The surface covered by the binder consists of one side of a helix, the loops that follow it and a nearby stretch of loop and strand, with charged and hydrophobic side chains lying close together. It belongs to a putative membrane-bound protein with a GGDEF domain from Clostridia, of which the sequence used here may be a single domain.

Target sequence: MLRISNIKKIIQEKSDELERVNKELEEANQKLEKLSQTDSLTGIFNRSVFDRTIRAEWDRCKRHHSPLSLIMVDIDIFKAYNDNYGHQAGDDCIRWVAQSLRACVKRSSDIVARYGGDEFAVILPHVNRDTAVQFADQIRKKVLELAIPHPFSPVSPYLTISAGVQTLIPSDELSIEKLIRTADQALYEAKKEHNEVVGI

The binder is a nanobody, and it starts from this sequence: QVQLQESGGGLVQAGGSLRLSCAASGSLSSINILGWYRQAPGKQRELVAVITSLGTRYADSVKGRFTISRDNAKNTVYLQMDSLRPEDTAVYYCNAATTGRRGKNYWGQGTQVTVSS

This is the structural model for those sequences.
């Protein structure tokens, strides 16, 4: 015959065990995520690598009084692509664009990462604004030359990307957040026309 | 400005061959993407073959049977179509596109290909 106090004690012990197991699972998941450096869909670097790299290169470029350029890239009219061709076709598209971006990057210091769903980021340390804009335009042209059909786009029969470029010489009066935010602003402007590169 | 005119379409038996030509009025040397599309009755226009600086690409339904090529000296794009099937019946369109800032797209008026069984 079990007393109510014994049942409450068993429930509390199970609750404590569940909390411990959940904490251990969360810690294991965090360790596995930190060990992973690549985006599983595209094979390029993931957002975690981007976050660490932009911070490291900010500090390095600051010490060398050298420009740091950031390119933010978005696939044009991608929701319509997915809605009409399905998510598997959209994943293939993201993969092809990511591989094209990676192929453009030649220096070991240059990083291509998947920033979000259909968004990518390129970090170019020691690269001035004009060179970064030219590089972004080469990426745009290379993606267009993949000639991936996009009949739902109002700007091209082929899939295109837009890119925003910002370049700063890091200093105590500037921040990584400002670099990212202003590159995002440039991307927003590029997306008004699509198939475009804007540098601020 | 580039104007495109297709030719070489017609009626052919299944298993036969046709060669489509697309003559340009302007220079193709400034054109980065050249392609052939087709539109069957009641269907949307679809890519058949494309040639760019990265090479050639074909729709799965025509791979191994069709070949796209360009001759910049003759200002012409070709589509060699072999082992034709009734499902290849469509109006075939030539497309030319630039990769510049406000990239231009040019289309021909189309040429009918009919493949009888």
């Amino acid at each position: 015959m079990l007393r109510i106090s014994n049942i409450k004690k068993i429930i509390q012990e199970k609750s404590d065990e569940l909390e411990r197991v959940n904490k251990e699972l969360e810690e294991a998941n965090q360790k596995l995520e930190k060990l992973s450096q690549t985006d599983s869909l595209t094979g390029i670097f993931n957002r975690s690598v981007f976050d660490r790299t932009i911070r490291a290169e900010w500090d390095r470029c600051k010490r060398h009084h050298s420009p740091l350029s950031l390119i933010m890239v978005d696939i044009d009219i991608f929701k319509a692509y997915n809605d009409n061709y399905g998510h598997q076709a959209g994943d293939d598209c993201i993969r092809w664009v990511a591989q094209s971006l990676r192929a453009c990057v030649k220096r070991s210091s240059d990083i291509v990462a998947r920033y979000g769903g259909d968004e990518f980021a390129v970090i170019l340390p020691h690269v001035n604004r004009d060179t970064a804009v030219q590089f972004a335009d080469q990426i745009r042209k290379k993606v267009l030359e993949l000639a991936i059909p996009h009949p739902f786009s109002p700007v091209s029969p082929y899939l295109t990307i837009s890119a925003g470029v910002q370049t700063l010489i890091p200093s105590d009066e500037l921040s990584i957040e400002k670099l990212i935010r202003t590159a995002d602003q440039a991307l927003y402007e590029a997306k008004k026309e699509h198939n475009e590169v804007v540098g601020i | 400005q580039v104007q495109l005119q297709e030719s070489g379409g017609g009626l052919v038996q299944a298993g036969g061959s046709l060669r489509l030509s697309c003559a340009a009025s302007g220079s193709l040397s400034s054109i980065n993407i050249l392609g052939w599309y087709r539109q069957a009755p009641g269907k949307q226009r679809e890519l058949v073959a494309v040639i760019t600086s990265l090479g050639t690409r074909y729709a799965d339904s025509v791979k191994g049977r069709f070949t796209i090529s360009r001759d910049n000296a003759k200002n012409t794009v070709y589509l060699q179509m072999d082992s034709l099937r009734p499902e290849d019946t469509a109006v075939y369109y030539c497309n030319a596109a630039t990769t510049g800032r406000r990239g231009k797209n040019y289309w021909g008026q189309g040429t009918q290909v009919t493949v009888s069984s």

All structures here are computed, so every effect on binding is a prediction and not a measurement. Residues are numbered sequentially along each chain, without an antibody numbering scheme.

In the starting design, which is the first lead, all three of the nanobody's variable loops (CDR1, CDR2 and CDR3) meet the target. CDR2 lies along target residues Glu145 to Ala147, and CDR3 reaches Arg140, Pro157 and Glu196. The binder's Ile33, Tyr37 and Asn95 gather around the target's Tyr158.

The first design substitutes Ala97 to Trp in CDR3 and is expected to hurt binding. The alanine only grazes the target's Tyr158, and with tryptophan the nanobody cannot be placed reliably on the target. A light contact need not mean spare room, and the indole ring may be too bulky to fit beside this loop. The starting design remains the current lead.

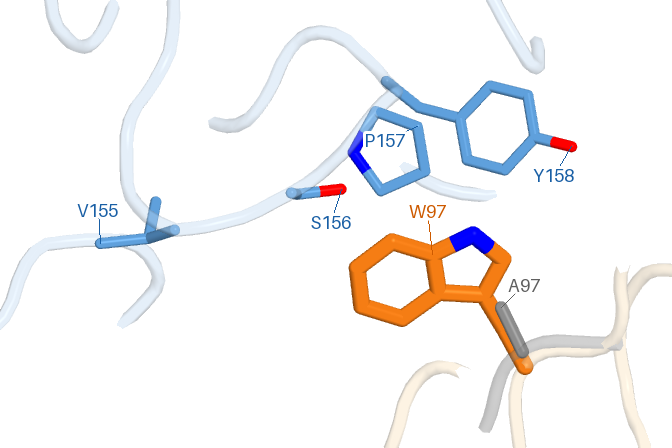
Ala97 to Trp, overlaid on the earlier pose, with the old side chain in gray, the new one in orange and target residues Val155 to Tyr158 in blue. The close-ups each come from a single predicted structure, whose polar contacts are dashed; the text goes by what most predictions agree on, which may be fewer bonds.

Changing Asn32 to Pro in CDR1 is also expected to hurt. Asn32 makes only marginal contact with the target's Glu145, yet the variant has no dependable bound pose. Since there is little contact to lose, the cause may lie within the binder, where proline would restrict the backbone next to Ile33. Asparagine is retained.

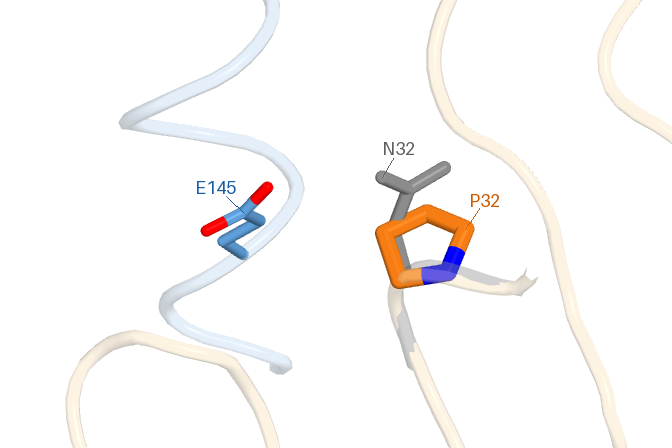
Asn32 to Pro, overlaid on the earlier pose beside the target's Glu145.

With Thr99 to Gly in CDR3, the expected effect is again to hurt binding. Threonine rests against the target's Leu144 and Glu145, while its backbone hydrogen-bonds to Arg140. The glycine variant's placement is uncertain. Glycine could in principle keep the backbone bond, but it offers no side chain to the helix and probably loosens the loop. The current lead is unchanged.

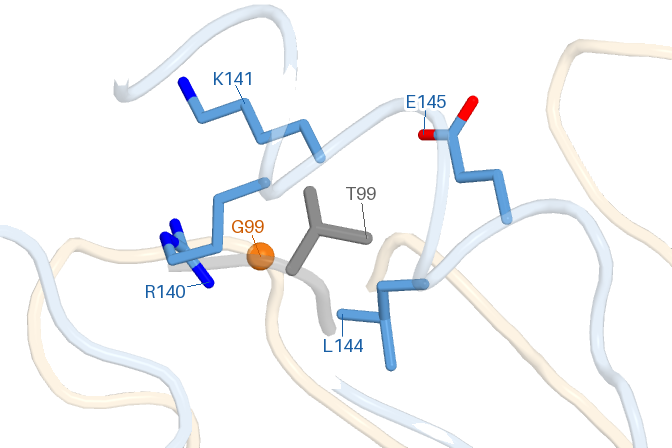
Thr99 to Gly, with target residues Arg140, Lys141, Leu144 and Glu145.

Gly103 to Gln, further along CDR3, is expected to help greatly. Whereas glycine has no persistent contact with the target, glutamine lies against Leu144 and hydrogen-bonds to Ser156. Its methylene groups and polar amide suit a spot where a hydrophobic helix residue adjoins a polar loop residue. Other parts of the binder gain as well: the backbones of Ser53 and Gly100 form hydrogen bonds to the target's Glu145 and Asn195, respectively, and Arg101 forms a salt bridge with the target's Asp137. The new side chain may therefore help seat the whole nanobody. This design becomes the current lead, and Gln103 is carried forward.

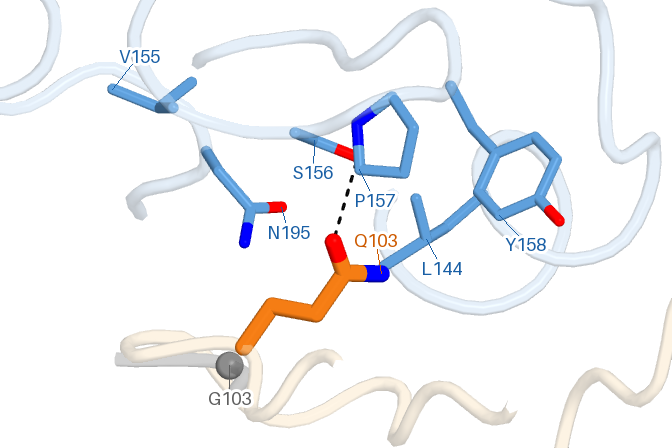
Gly103 to Gln, with target residues including Leu144, Ser156, Tyr158 and Asn195.

A design combining Thr52 to Asp and Ser53 to His in CDR2 with Arg101 to Tyr and Asn105 to Thr in CDR3 is expected to hurt severely. In the current lead, Thr52 and Ser53 hydrogen-bond to the target's Glu145, Arg101 pairs with its Asp137 and Glu196, and Asn105 leans on its Pro157. No reliable complex emerges for the variant, which is set aside. Placing a carboxylate beside Glu145 and removing the arginine's charge are both plausible causes, but the substitutions cannot be judged separately.

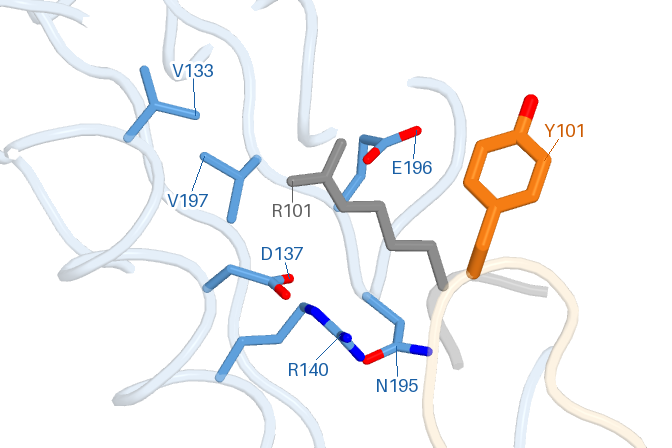
Arg101 to Tyr, overlaid on the earlier pose near the target's Asp137, Arg140 and Glu196.

On its own, Arg57 to Pro in CDR2 is expected to hurt a great deal. The arginine hydrogen-bonds to the target backbone at Leu146 and Ala147, whereas the proline variant cannot be positioned with confidence. Proline has no hydrogen-bond donor to offer this backbone, and it may also distort CDR2. Arg57 stays.

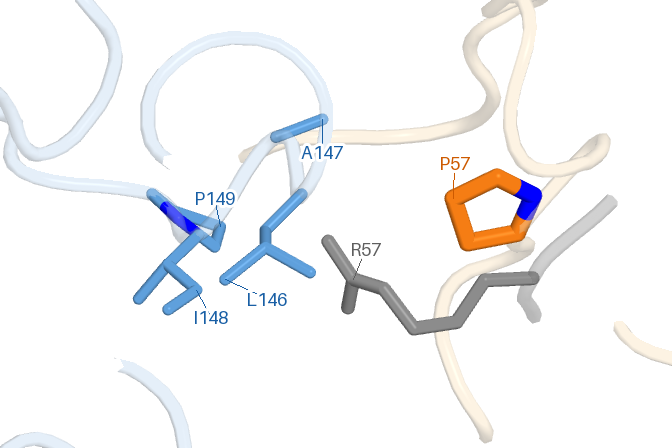
Arg57 to Pro, beside target residues Leu146 to Pro149.

The next design makes the substitutions Ile33 to Thr, Leu54 to His, Asn95 to Asp and Thr99 to Pro, which together are expected to hurt markedly. Ile33 in CDR1 normally contacts the target's Leu144 and Tyr158, and Leu54 in CDR2 covers its Glu145 and Leu146. In CDR3, Asn95 hydrogen-bonds to Tyr158, and Thr99 sits on the target helix. The variant's binding mode is unresolved. Making hydrophobic contacts more polar could contribute, but with all three loops altered no single cause can be assigned. None of these changes is kept.

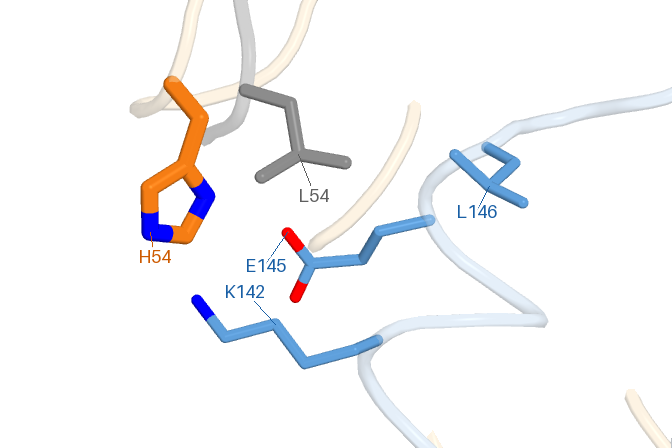
Leu54 to His, overlaid on the earlier pose with the target's Lys142, Glu145 and Leu146.

Asn95 to Phe, at the base of CDR3, is likewise expected to hurt badly. A phenyl ring cannot reproduce the amide's hydrogen bond to the target's Tyr158, and the variant yields no trustworthy pose. Although pairing aromatic rings can be favorable, this site appears better suited to a small polar partner. The current lead stands.

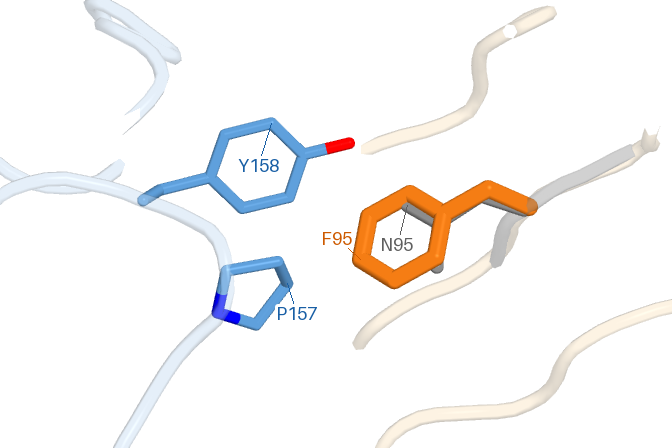
Asn95 to Phe, overlaid on the earlier pose next to the target's Pro157 and Tyr158.

Shortening Leu54 to Ala is expected to hurt. Leucine lies across the target's Glu145 and Leu146, while alanine keeps no lasting contact, and the neighboring binder residue Ser53 loses its backbone hydrogen bond to Glu145. A longer nonpolar side chain thus seems both to cover the helix and to steady the tip of CDR2. The substitution is not adopted.

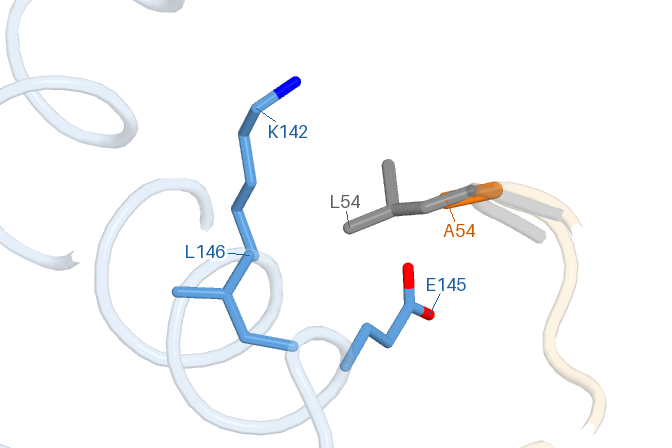
Leu54 to Ala, with target residues Lys142, Glu145 and Leu146.

When Thr99 to Pro is made alone, it is expected to hurt severely. In the current lead, threonine touches the target's Lys141, Leu144 and Glu145 and bonds to Arg140 through its backbone. With proline, the complex is poorly defined. Proline lacks an amide hydrogen and restricts backbone angles, either of which could disrupt this arrangement. The substitution is damaging enough by itself, though that does not clear its earlier companions. It is discarded.

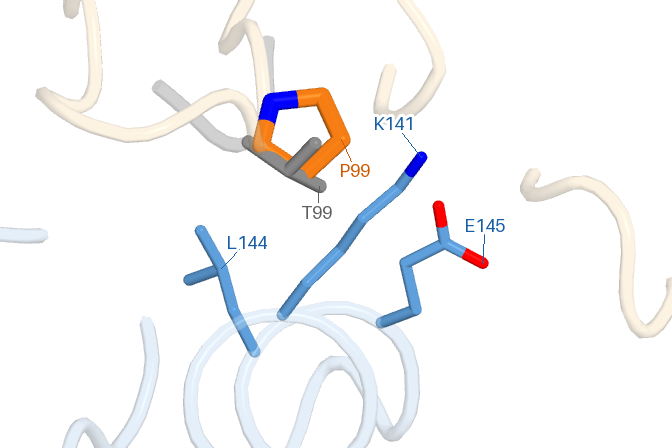
Thr99 to Pro, with target residues Lys141, Leu144 and Glu145.

Taken together, Asn32 to His, Ile33 to Tyr, Arg57 to Met and Gly100 to Trp are expected to hurt substantially. Methionine cannot make arginine's side-chain hydrogen bonds near the target's Leu146 and Ala147, and tyrosine adds bulk where Ile33 meets its Leu144 and Tyr158. Tryptophan replaces a glycine whose backbone bonds to the target's Arg140 and Asn195, while Asn32 has little contact to lose. Without a reliable pose these possibilities cannot be distinguished, and the current lead is retained.

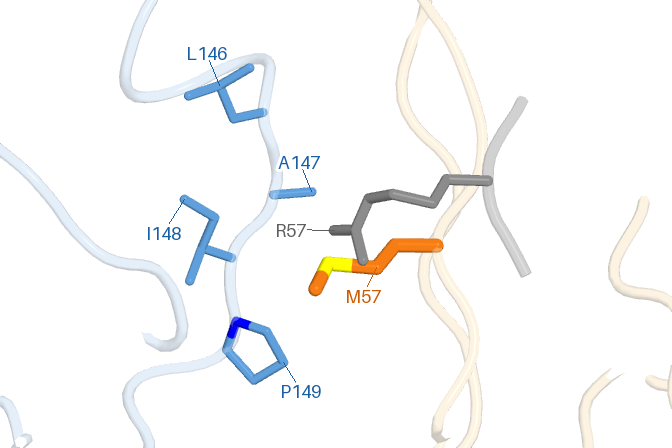
Arg57 to Met, beside target residues Leu146 to Pro149.

The single substitution Asn32 to Tyr is expected to hurt greatly. Asparagine merely brushes the target's Glu145, and the variant has no well-defined placement, so the contacts do not explain an effect of this size. Alongside the proline result, it suggests that Asn32 may support the shape of CDR1. Tyrosine is not carried forward.

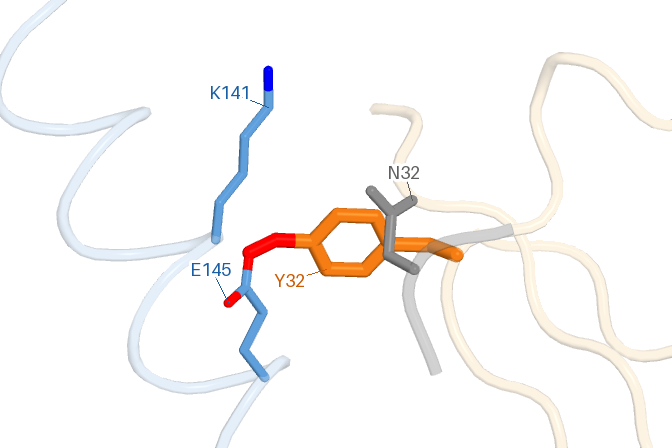
Asn32 to Tyr, near the target's Lys141 and Glu145.

Another design joins Leu54 to Asn, Arg57 to Phe, Gly100 to Asp and Arg101 to Ile, and it too is expected to hurt heavily. It removes the leucine that covers the target's Leu146 and the arginine that bonds to the backbone there. In CDR3, it takes away a positive charge and adds a negative one near the target's Asp137 and Glu196. Repulsion is a reasonable suspicion, but the pose is uncertain and no substitution is isolated. The current lead is unchanged.

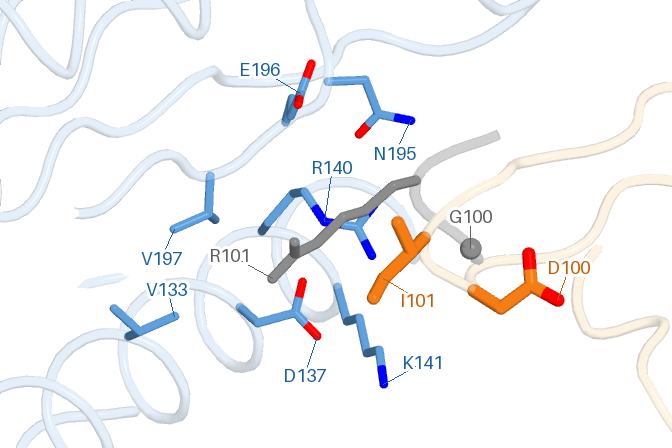
Arg101 to Ile and Gly100 to Asp, with target residues including Asp137, Arg140, Asn195 and Glu196.

Gly100 to Ser in CDR3 is expected to help. The glycine backbone hydrogen-bonds to the target's Arg140 and Asn195, and serine keeps only the bond to Asn195, so the contacts do not account for the gain. One possibility is that a small side chain limits the loop's flexibility without crowding it. This design, carrying Ser100 and Gln103, becomes the current lead.

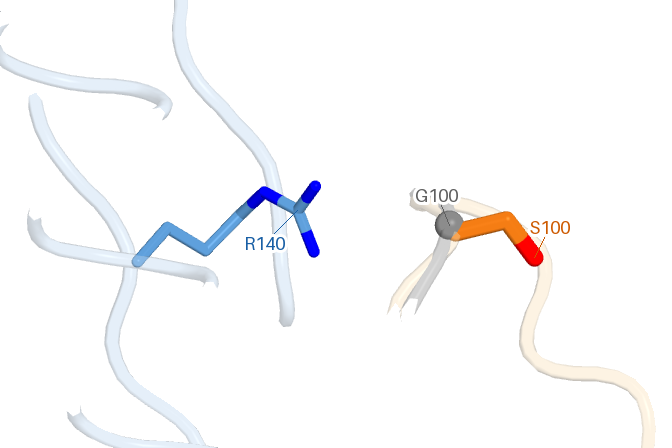
Gly100 to Ser, beside the target's Arg140.

Introducing Ile31 to Phe, Leu54 to Met, Thr99 to Asp and Arg102 to Pro at once is expected to help. Methionine preserves leucine's packing against the target's Glu145 and Leu146. Asp99 keeps the backbone bond to Arg140 and the contact with Lys141, but it no longer rests on Leu144 and Glu145, and its charge lies close to the like charge of Glu145. Neither position 31 in CDR1 nor position 102 in CDR3 holds a stable target contact in the current lead or the variant. The binder's Ser100 and Arg101 also lose their backbone bonds to the target's Asn195. The contacts therefore leave the improvement unexplained. Proline might stiffen CDR3, or aspartate might benefit from the nearby Arg140 and Lys141, but no substitution can be credited alone. All four are kept.

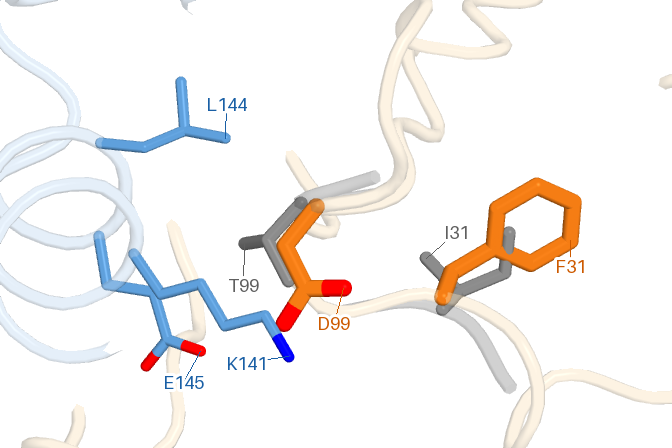
Thr99 to Asp and Ile31 to Phe, with target residues Lys141, Leu144 and Glu145.

This design is the best overall. It differs from the start by Phe31, Met54, Asp99, Ser100, Pro102 and Gln103, which together are expected to help binding greatly, and its interface is modeled with confidence.

Final sequence: QVQLQESGGGLVQAGGSLRLSCAASGSLSSFNILGWYRQAPGKQRELVAVITSMGTRYADSVKGRFTISRDNAKNTVYLQMDSLRPEDTAVYYCNAATDSRPQKNYWGQGTQVTVSS

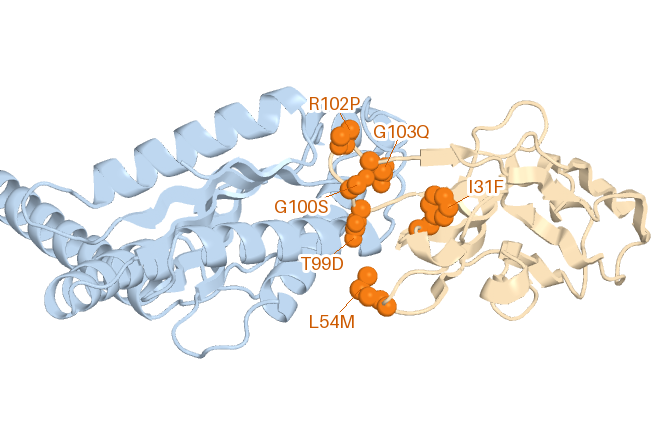
The final complex, with the target in pale blue, the binder in pale orange and the side chains that differ from the start as orange spheres.

The predictions favor a binder that encloses the target's Tyr158 with a hydrophobic Ile33, an aromatic, hydrogen-bonding Tyr37 and a small polar Asn95. Along target residues Glu145 to Ala147, they favor the hydrogen bonds of Thr52, Ser53 and Arg57, with a long nonpolar side chain such as leucine or methionine at position 54. The binder's Leu47, Val50, Asn105 and Trp107 add packing against the target loops. Several of these roles rest on modeled contacts alone, as the positions are never varied singly.

In CDR3, the clearest gain comes from a glutamine at position 103 that reaches the target's Ser156. The favored loop also has serine at 100, an arginine at 101 facing the target's Asp137 and Glu196, and threonine or aspartate at 99, with the backbone bonded to Arg140. The predictions argue against proline at 32, 57 or 99, aromatic bulk at 32, 95 or 97, and trimming away the side chain at 54 or 99. These cautions depend on position, since the best design accommodates both a phenylalanine and a proline where neither makes lasting contact with the target.